Mutational analysis of a minibinder designed against an IS110 family transposase

The target is an IS110 family transposase from Actinomycetes.

Target sequence: MEIVYPRVAAIDVHKKQVTVAIRTPGERAGQRRQQVRKLPTYHRSLREMAAWLVEQGVTHVAMEATGIYWKPVFHALSETDAGPLRP

Starting binder sequence: MSEEEKLDEMIEILEEFLKLLAKKKPLSERMKGYKMEKGGNEPVLRIFLLGKGPYEVEYDKEKKQIIKIKEV

Modelled complex:
């Protein structure tokens, strides 16, 4: 039970909607806090999601998608210059 | 399986992937022999490291093991 990076996210991508969960440290030692949001796959919504991940200090993201639907999400995540999504 | 359970599983897979990365072996060197296998329009798990990736990952849910990794 080793956590290497304490602030991570998962994104479940659909054609018109994404669901994103983040997992971050809770208020007490050993606690984990999870927050979940659903948003449409519009470019603006994905940019707002990326900004939220930056605000929460997320450093790594797992994403599941069919076909090409991962690309707009990847693009939005990549637009975060030198944010927490960079090493 | 609910969407929340799916997201939890995705985070578990991500954490396993990060443990592999933390072992200080180049991931591309360790994964050169793997081949991508997929069924048409099935979902593909992708993991993003800042400045690198995505990596496409196939995960066996019954064995809780990463089966295949491909850098895209």
């Amino acid at each position: 039970m080793e956590i290497v990076y304490p602030r991570v996210a998962a994104i479940d991508v659909h054609k018109k909607q994404v669901t994103v969960a983040i997992r971050t440290p809770g208020e007490r030692a050993g606690q984990r806090r999870q927050q979940v949001r659903k948003l449409p796959t519009y470019h603006r919504s994905l940019r707002e999601m990326a900004a939220w991940l930056v605000e929460q200090g997320v450093t790594h993201v797992a994403m599941e998608a069919t076909g090409i639907y991962w690309k707009p999400v990847f693009h939005a995540l990549s637009e975060t210059d030198a944010g927490p999504l960079r090493p | 399986m609910s969407e929340e359970e799916k997201l939890d599983e995705m985070i578990e897979i991500l954490e396993e992937f990060l443990k592999l990365l933390a072992k200080k072996k180049p991931l591309s060197e360790r994964m050169k022999g793997y081949k991508m296998e997929k069924g048409g329009n099935e979902p593909v798990l992708r993991i993003f490291l800042l400045g690198k990736g995505p990596y496409e990952v196939e995960y066996d849910k019954e064995k809780k093991q990463i089966i295949k990794i491909k850098e895209v």

All structures and binding changes are predictions from a computational model, not measurements.

Candidate 1 introduces p.Lys6Val + p.Glu42Gln + p.Val44Glu into the binder. Lys6 forms salt bridges with target Asp12 and Glu64, Glu42 grazes target Thr66, and Val44 shares a backbone hydrogen bond with target Ala65. Predicted affinity is essentially unchanged, so the starting design remains the parent sequence. The new residues make little or no contact, suggesting that the lost bonds contribute little or are compensated.

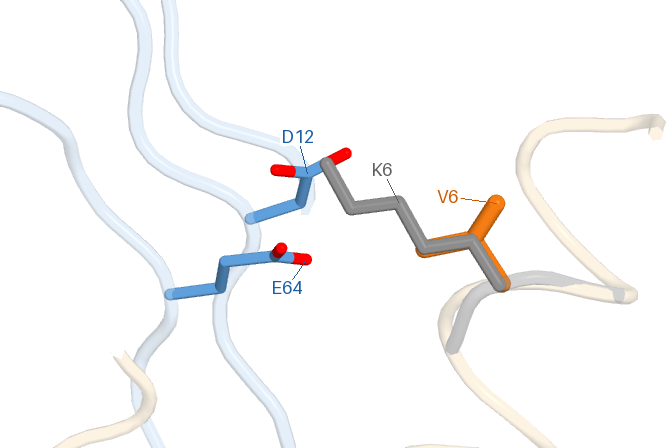
p.Lys6Val beside target Asp12 and Glu64, with the old side chain gray, the new one orange and target residues blue. The close-ups each come from a single predicted structure, whose polar contacts are dashed; the description keeps to bonds found in a majority of the models.

Candidate 2 carries p.Glu3Lys + p.Asp8Tyr + p.Ile11Asp in the first helix. Glu3 pairs with target Lys38, Asp8 bonds to target Arg23 and Gln34, and Ile11 rests against target Ala10 and Arg23. It is predicted to bind far more weakly and is discarded. The binder can no longer be placed reliably. Removing two complementary charges and putting a carboxylate at a packed position could both contribute.

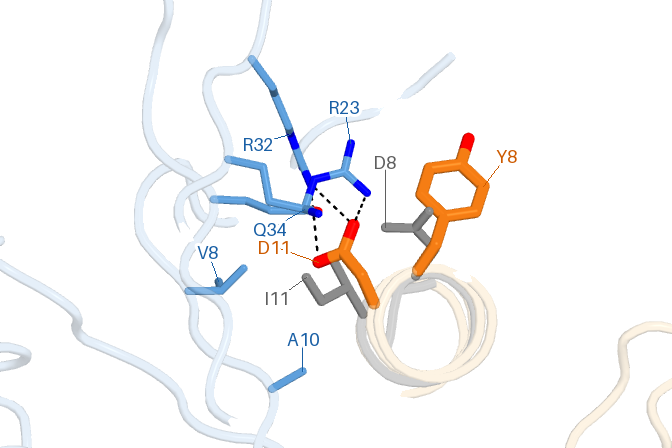
p.Ile11Asp and p.Asp8Tyr with target Ala10, Arg23 and Gln34.

Candidate 3, p.Leu50Pro, alters a loop residue lying against target Leu85, Arg86 and Pro87. The mutation is expected to enhance affinity and enters the parent sequence. Pro50 contacts target His60 instead, while binder Pro54 leaves target Phe74. Proline restricts the backbone and may hold the loop in a favorable shape.

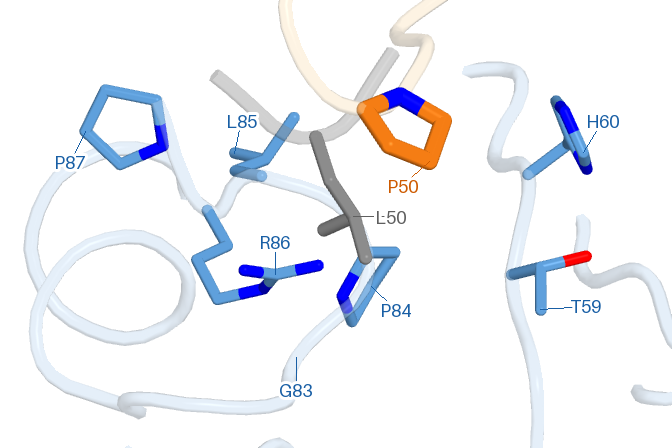
p.Leu50Pro with target His60 and the Gly83 to Pro87 segment.

Candidate 4 combines p.Lys6Arg + p.Arg46Val. Lys6 bridges target Asp12 and Glu64, while Arg46, in the first strand, bonds to the backbone of target Met63 and leans on target Trp70. Predicted binding is weaker, and neither mutation is kept. Arg6 pairs only with Glu64, and Val46 retains the backbone bond but loses Trp70. Valine may be too short to reach the ring, although either mutation could be responsible.

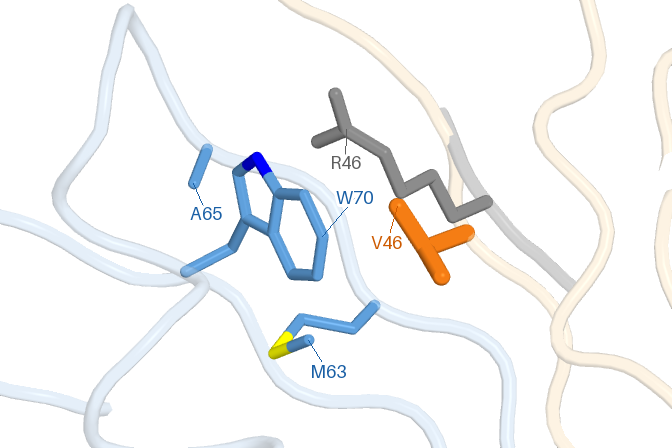
p.Arg46Val with target Met63, Ala65 and Trp70.

Candidate 5, p.Glu3Asn, replaces a helix residue that bonds to target Thr19 and Lys38 but lies near the like charge of target Asp12. No appreciable change in affinity is expected, and the parent sequence stands. Asn3 only brushes Thr19 and Lys38, so relief of repulsion may offset the lost attractions.

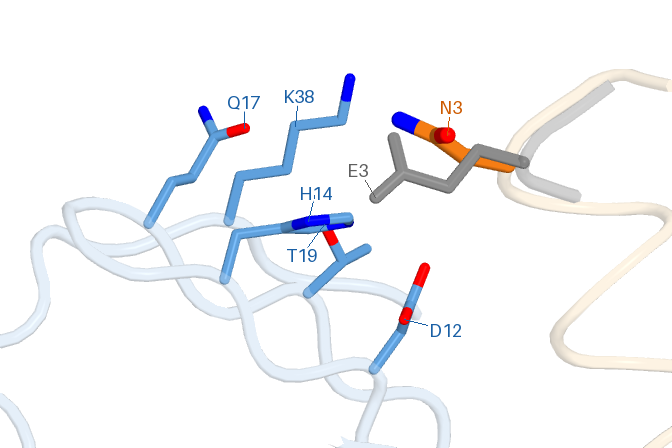
p.Glu3Asn near target Asp12, Thr19 and Lys38.

Candidate 6 carries p.Leu18Ile + p.Glu42Met. In the first helix, Leu18 contacts target Tyr5 and His60, and in the first strand, Glu42 skims target Ala65 to Gly67. This candidate is predicted to bind more tightly and becomes the parent sequence. Ile18 meets target Pro6 and His60, whereas Met42 has no lasting contact. Binder Leu45 and Pro50 gain target Glu64 and Thr59, respectively, as Pro43 loses its packing and Val44 its backbone bond. The interface may settle into a better fit, but neither mutation can be credited alone.

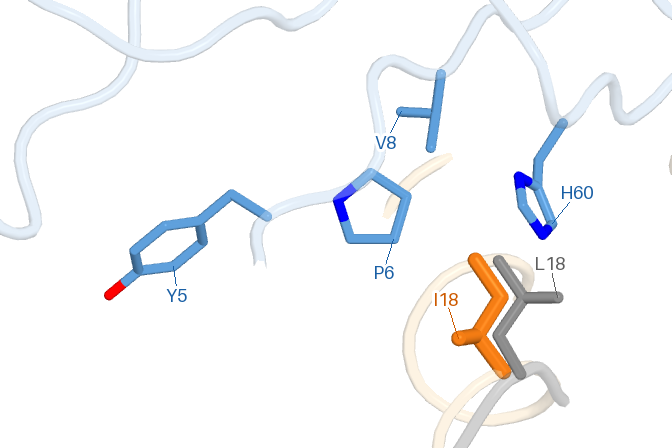
p.Leu18Ile among target Tyr5, Pro6, Val8 and His60.

Candidate 7 places p.Met10Trp + p.Leu14Met in the first helix. Met10 touches target Ala10, Met63 and Glu64, and Leu14 nestles among target Val8, His60, Val61 and Ala62. Computed affinity stays about level, and the pair is not adopted. Both positions keep their partners and Trp10 adds target Asp12, but binder Lys6 and Leu45 lose their hold on target Glu64. This surface seems to accept larger nonpolar residues by trading one contact for another.

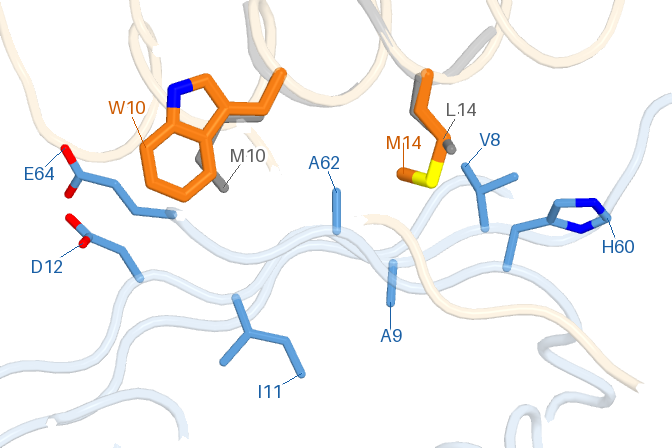
p.Met10Trp and p.Leu14Met with target Val8, Asp12, His60 and Glu64.

Candidate 8 comprises p.Arg46Met + p.Phe48Ile + p.Pro54Val. Arg46 lies against target Trp70, its strand neighbor Phe48 contacts target Val61, Met63, Phe74 and Leu85, and loop residue Pro54 has no stable partner. The set is expected to reduce affinity and is dropped. The strand's backbone bonds persist, Met46 touches target Met63, Trp70 and Phe74, and the Ile48 and Val54 side chains each meet only Phe74. Reduced packing at position 48 is one possible cause, but the three effects are not separated here.

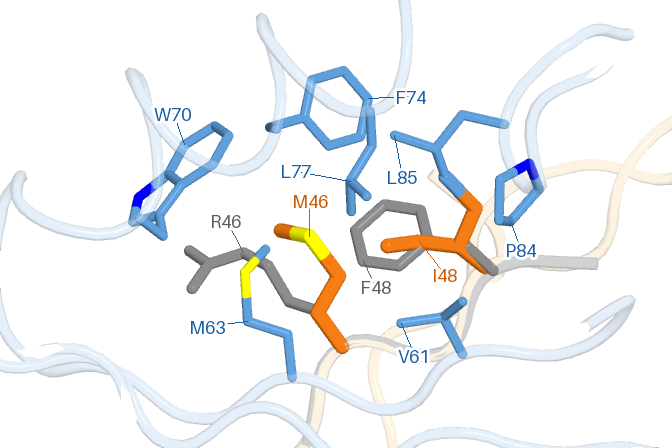
p.Phe48Ile and p.Arg46Met with target Met63, Trp70, Phe74 and Leu85.

Candidate 9 makes the single mutation p.Arg46Phe, at the strand position facing target Met63 and Trp70. It is predicted to bind more weakly, so arginine stays. Phe46 preserves the backbone bond and packs against both residues, leaving the decline unexplained by contacts. A rigid ring may fit here less comfortably than a long, flexible chain.

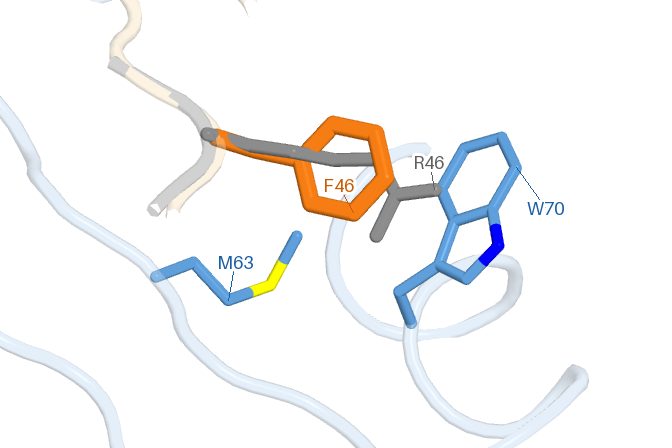
p.Arg46Phe beside target Met63 and Trp70.

Candidate 10 carries p.Ile11Leu + p.Val44Ala + p.Ile47Ala. Ile11 contacts target Ala10 and Arg23, Val44 grazes target Met63 and Glu64, and Ile47 covers target Ala62. Expected affinity falls, and the parent sequence is retained. Leu11 adds target Val8 and Ala9, both alanines scarcely reach the target, and binder Leu45 shifts from target Glu64 to Ala62. Alanine offers less nonpolar surface and favors strands less than the branched residues it replaces, which may outweigh any gain in the helix.

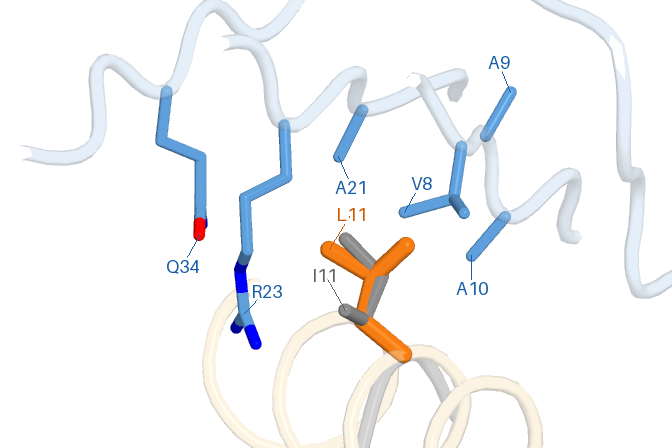
p.Ile11Leu with target Val8, Ala9, Ala10 and Arg23.

Candidate 11 combines p.Pro43Met + p.Arg46Met + p.Phe48Ile along the first strand. Pro43 lightly touches target Glu64, Arg46 meets target Trp70, and Phe48 spans target Val61, Met63, Phe74 and Leu85. The combination is expected to enhance affinity and becomes the parent sequence. Met43 remains peripheral, Met46 contacts target Ala65 and Trp70, and Ile48 contacts Phe74. Binder Val44 regains its backbone bond to Ala65, Pro54 returns to Phe74, and Leu7 adds target Asp12. Candidate 8 shares two of these mutations, so the difference lies in replacing Pro43, keeping Pro54, or both. Removing a proline plausibly lets the strand pair more fully with the target.

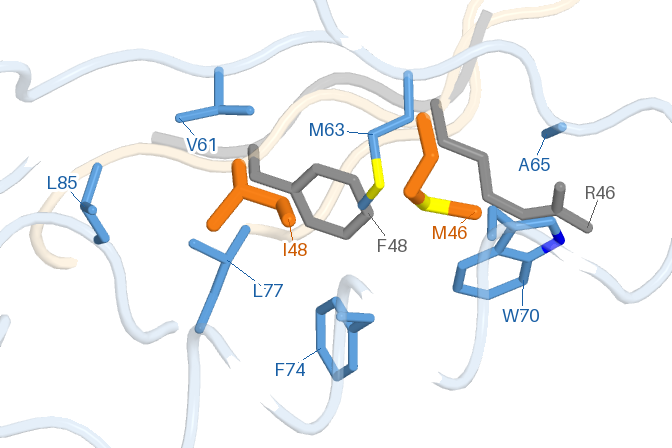
p.Phe48Ile and p.Arg46Met with target Val61, Ala65, Trp70 and Phe74.

Candidate 12, p.Met31Tyr + p.Glu58Lys, changes residues in the second helix and second strand that have no persistent target contact. Predicted binding is similar, and neither mutation is carried forward. Both replacements stay off the interface, which probably explains the result, although binder Pro50 loses target His60.

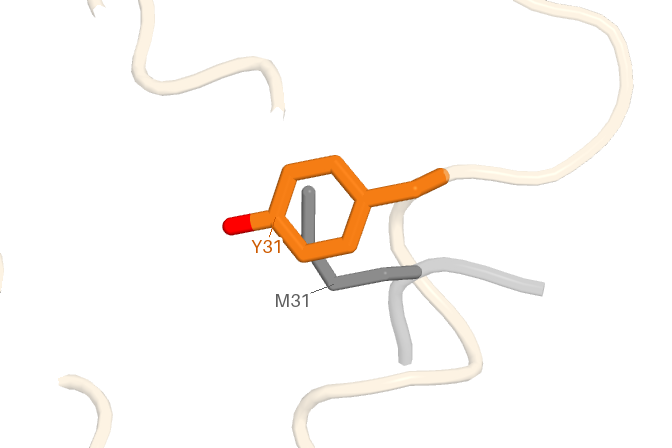
p.Met31Tyr, with the old binder overlaid on the new pose and no target residue close enough to draw.

Candidate 13 introduces p.Leu20Met + p.Met36Glu + p.Glu37Ala at one helix and two loop positions, none of which engages the target. Affinity is expected to hold steady, and the parent sequence is unchanged. The new residues also lack regular partners, so their charge and size apparently matter little.

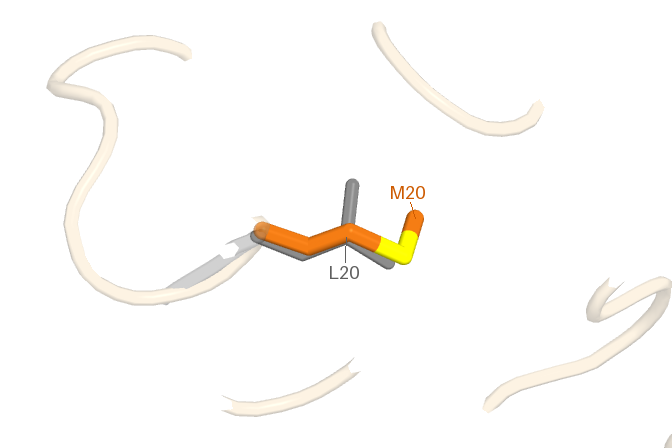
p.Leu20Met, with no target residue near enough to show.

Candidate 14 carries p.Leu21Glu + p.Gly33Asn, in the first helix and a loop, where neither original residue maintains target contact. It is predicted to bind about as tightly and is set aside. The replacements form no steady contacts either. Binder Ile47 and Pro50 lose target Ala62 and His60, respectively, seemingly at little cost.

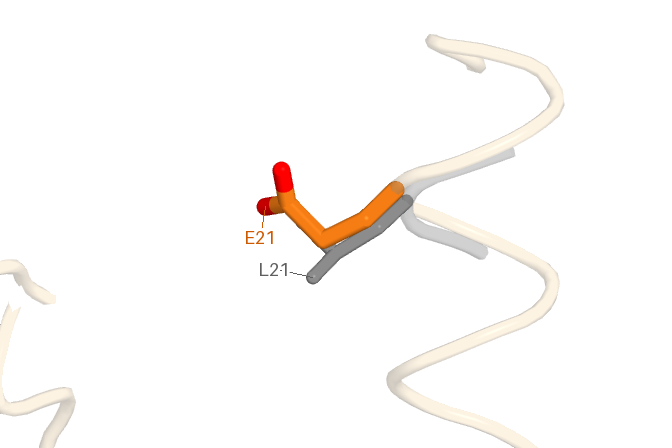
p.Leu21Glu, with no target residue within drawing range.

Candidate 15 tests p.Pro54Val alone, at a loop position now resting on target Phe74. The mutation is expected to reduce affinity, and proline is kept. Val54 still touches Phe74, but binder Pro50 loses target His60 and binder Glu15 loses a salt bridge to target Arg23. Proline probably helps by shaping the loop, and its removal may also have hindered candidate 8.

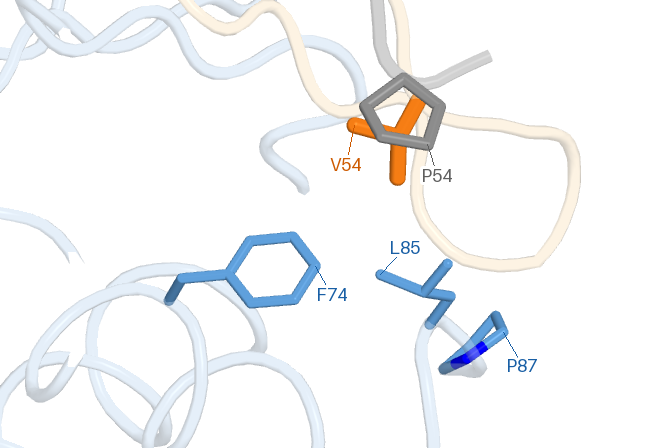
p.Pro54Val with target Phe74, Leu85 and Pro87.

Candidate 16, p.Phe17Val, shrinks a residue of the first helix that has no consistent target partner. Modelled affinity is about the same, and Phe17 stays. Val17 likewise sits outside the interface, suggesting that the ring is not needed for recognition.

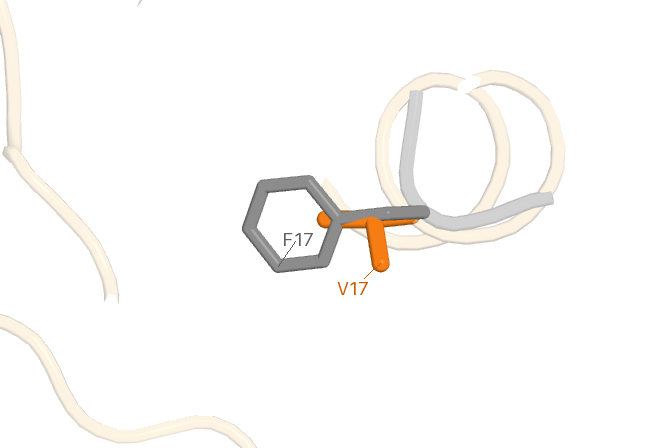
p.Phe17Val, with no target residue close enough to appear.

Candidate 17 comprises p.Asp8Gln + p.Leu14Arg + p.Ile48Leu. Asp8 bonds to target Arg23 and Gln34, Leu14 sits among target Val8, His60, Val61 and Ala62, and Ile48 contacts target Phe74. It is predicted to bind far more weakly and is rejected. Gln8 keeps only a hydrogen bond to Arg23, and Arg14 loses Val61 and Ala62, although Leu48 gains packing against target Val61 and Leu85. Binder Glu15 also loses target Arg32, and Ile18 loses target Pro6 and His60. A charge in the nonpolar patch, together with the missing Asp8 salt bridge, may loosen the helix, but no mutation is isolated.

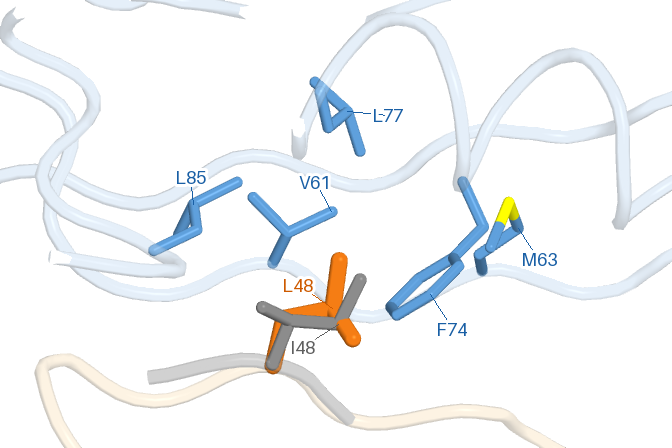
p.Ile48Leu with target Val61, Phe74 and Leu85.

The best design is candidate 11, which is predicted to bind far more tightly than the starting binder and carries p.Leu18Ile + p.Glu42Met + p.Pro43Met + p.Arg46Met + p.Phe48Ile + p.Leu50Pro.

Final binder sequence: MSEEEKLDEMIEILEEFIKLLAKKKPLSERMKGYKMEKGGNMMVLMIILPGKGPYEVEYDKEKKQIIKIKEV

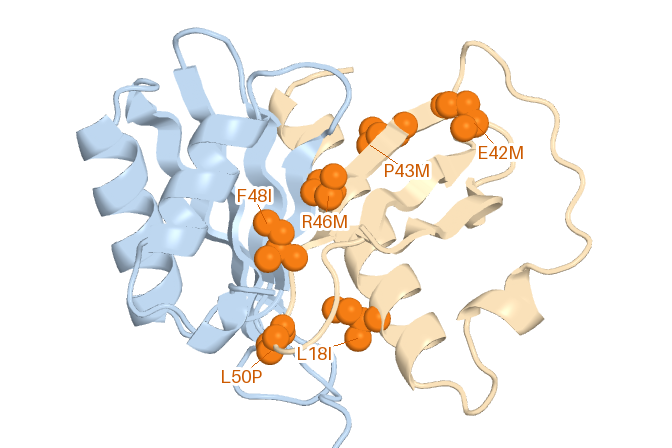
The final complex, with the target pale blue, the binder pale orange and side chains that differ from the start as orange spheres.

The predictions favor a binder that grips this target with a helix, a strand and the following loop. The helix presents nonpolar side chains at positions 7, 10, 11, 14 and 18 to the surface around target Val8, Ala10, His60 and Ala62. Acidic residues at positions 8 and 15 complement target Arg23 and Arg32, whereas the charges at positions 3 and 6 appear more dispensable.

Binder strand positions 44, 46 and 48 pair with the backbone of target Ala65, Met63 and Val61. The favored combination has methionine in place of proline at 43, a long, flexible side chain at 46 reaching target Trp70, and branched nonpolar residues at 44, 47 and 48. The loop does best with prolines at 50 and 54. The predictions argue against phenylalanine at 46 and valine at 54. On the evidence of combined mutations only, they also argue against charges at 11 or 14, loss of Asp8, and short side chains along the strand. Changes away from the interface bring no predicted gain.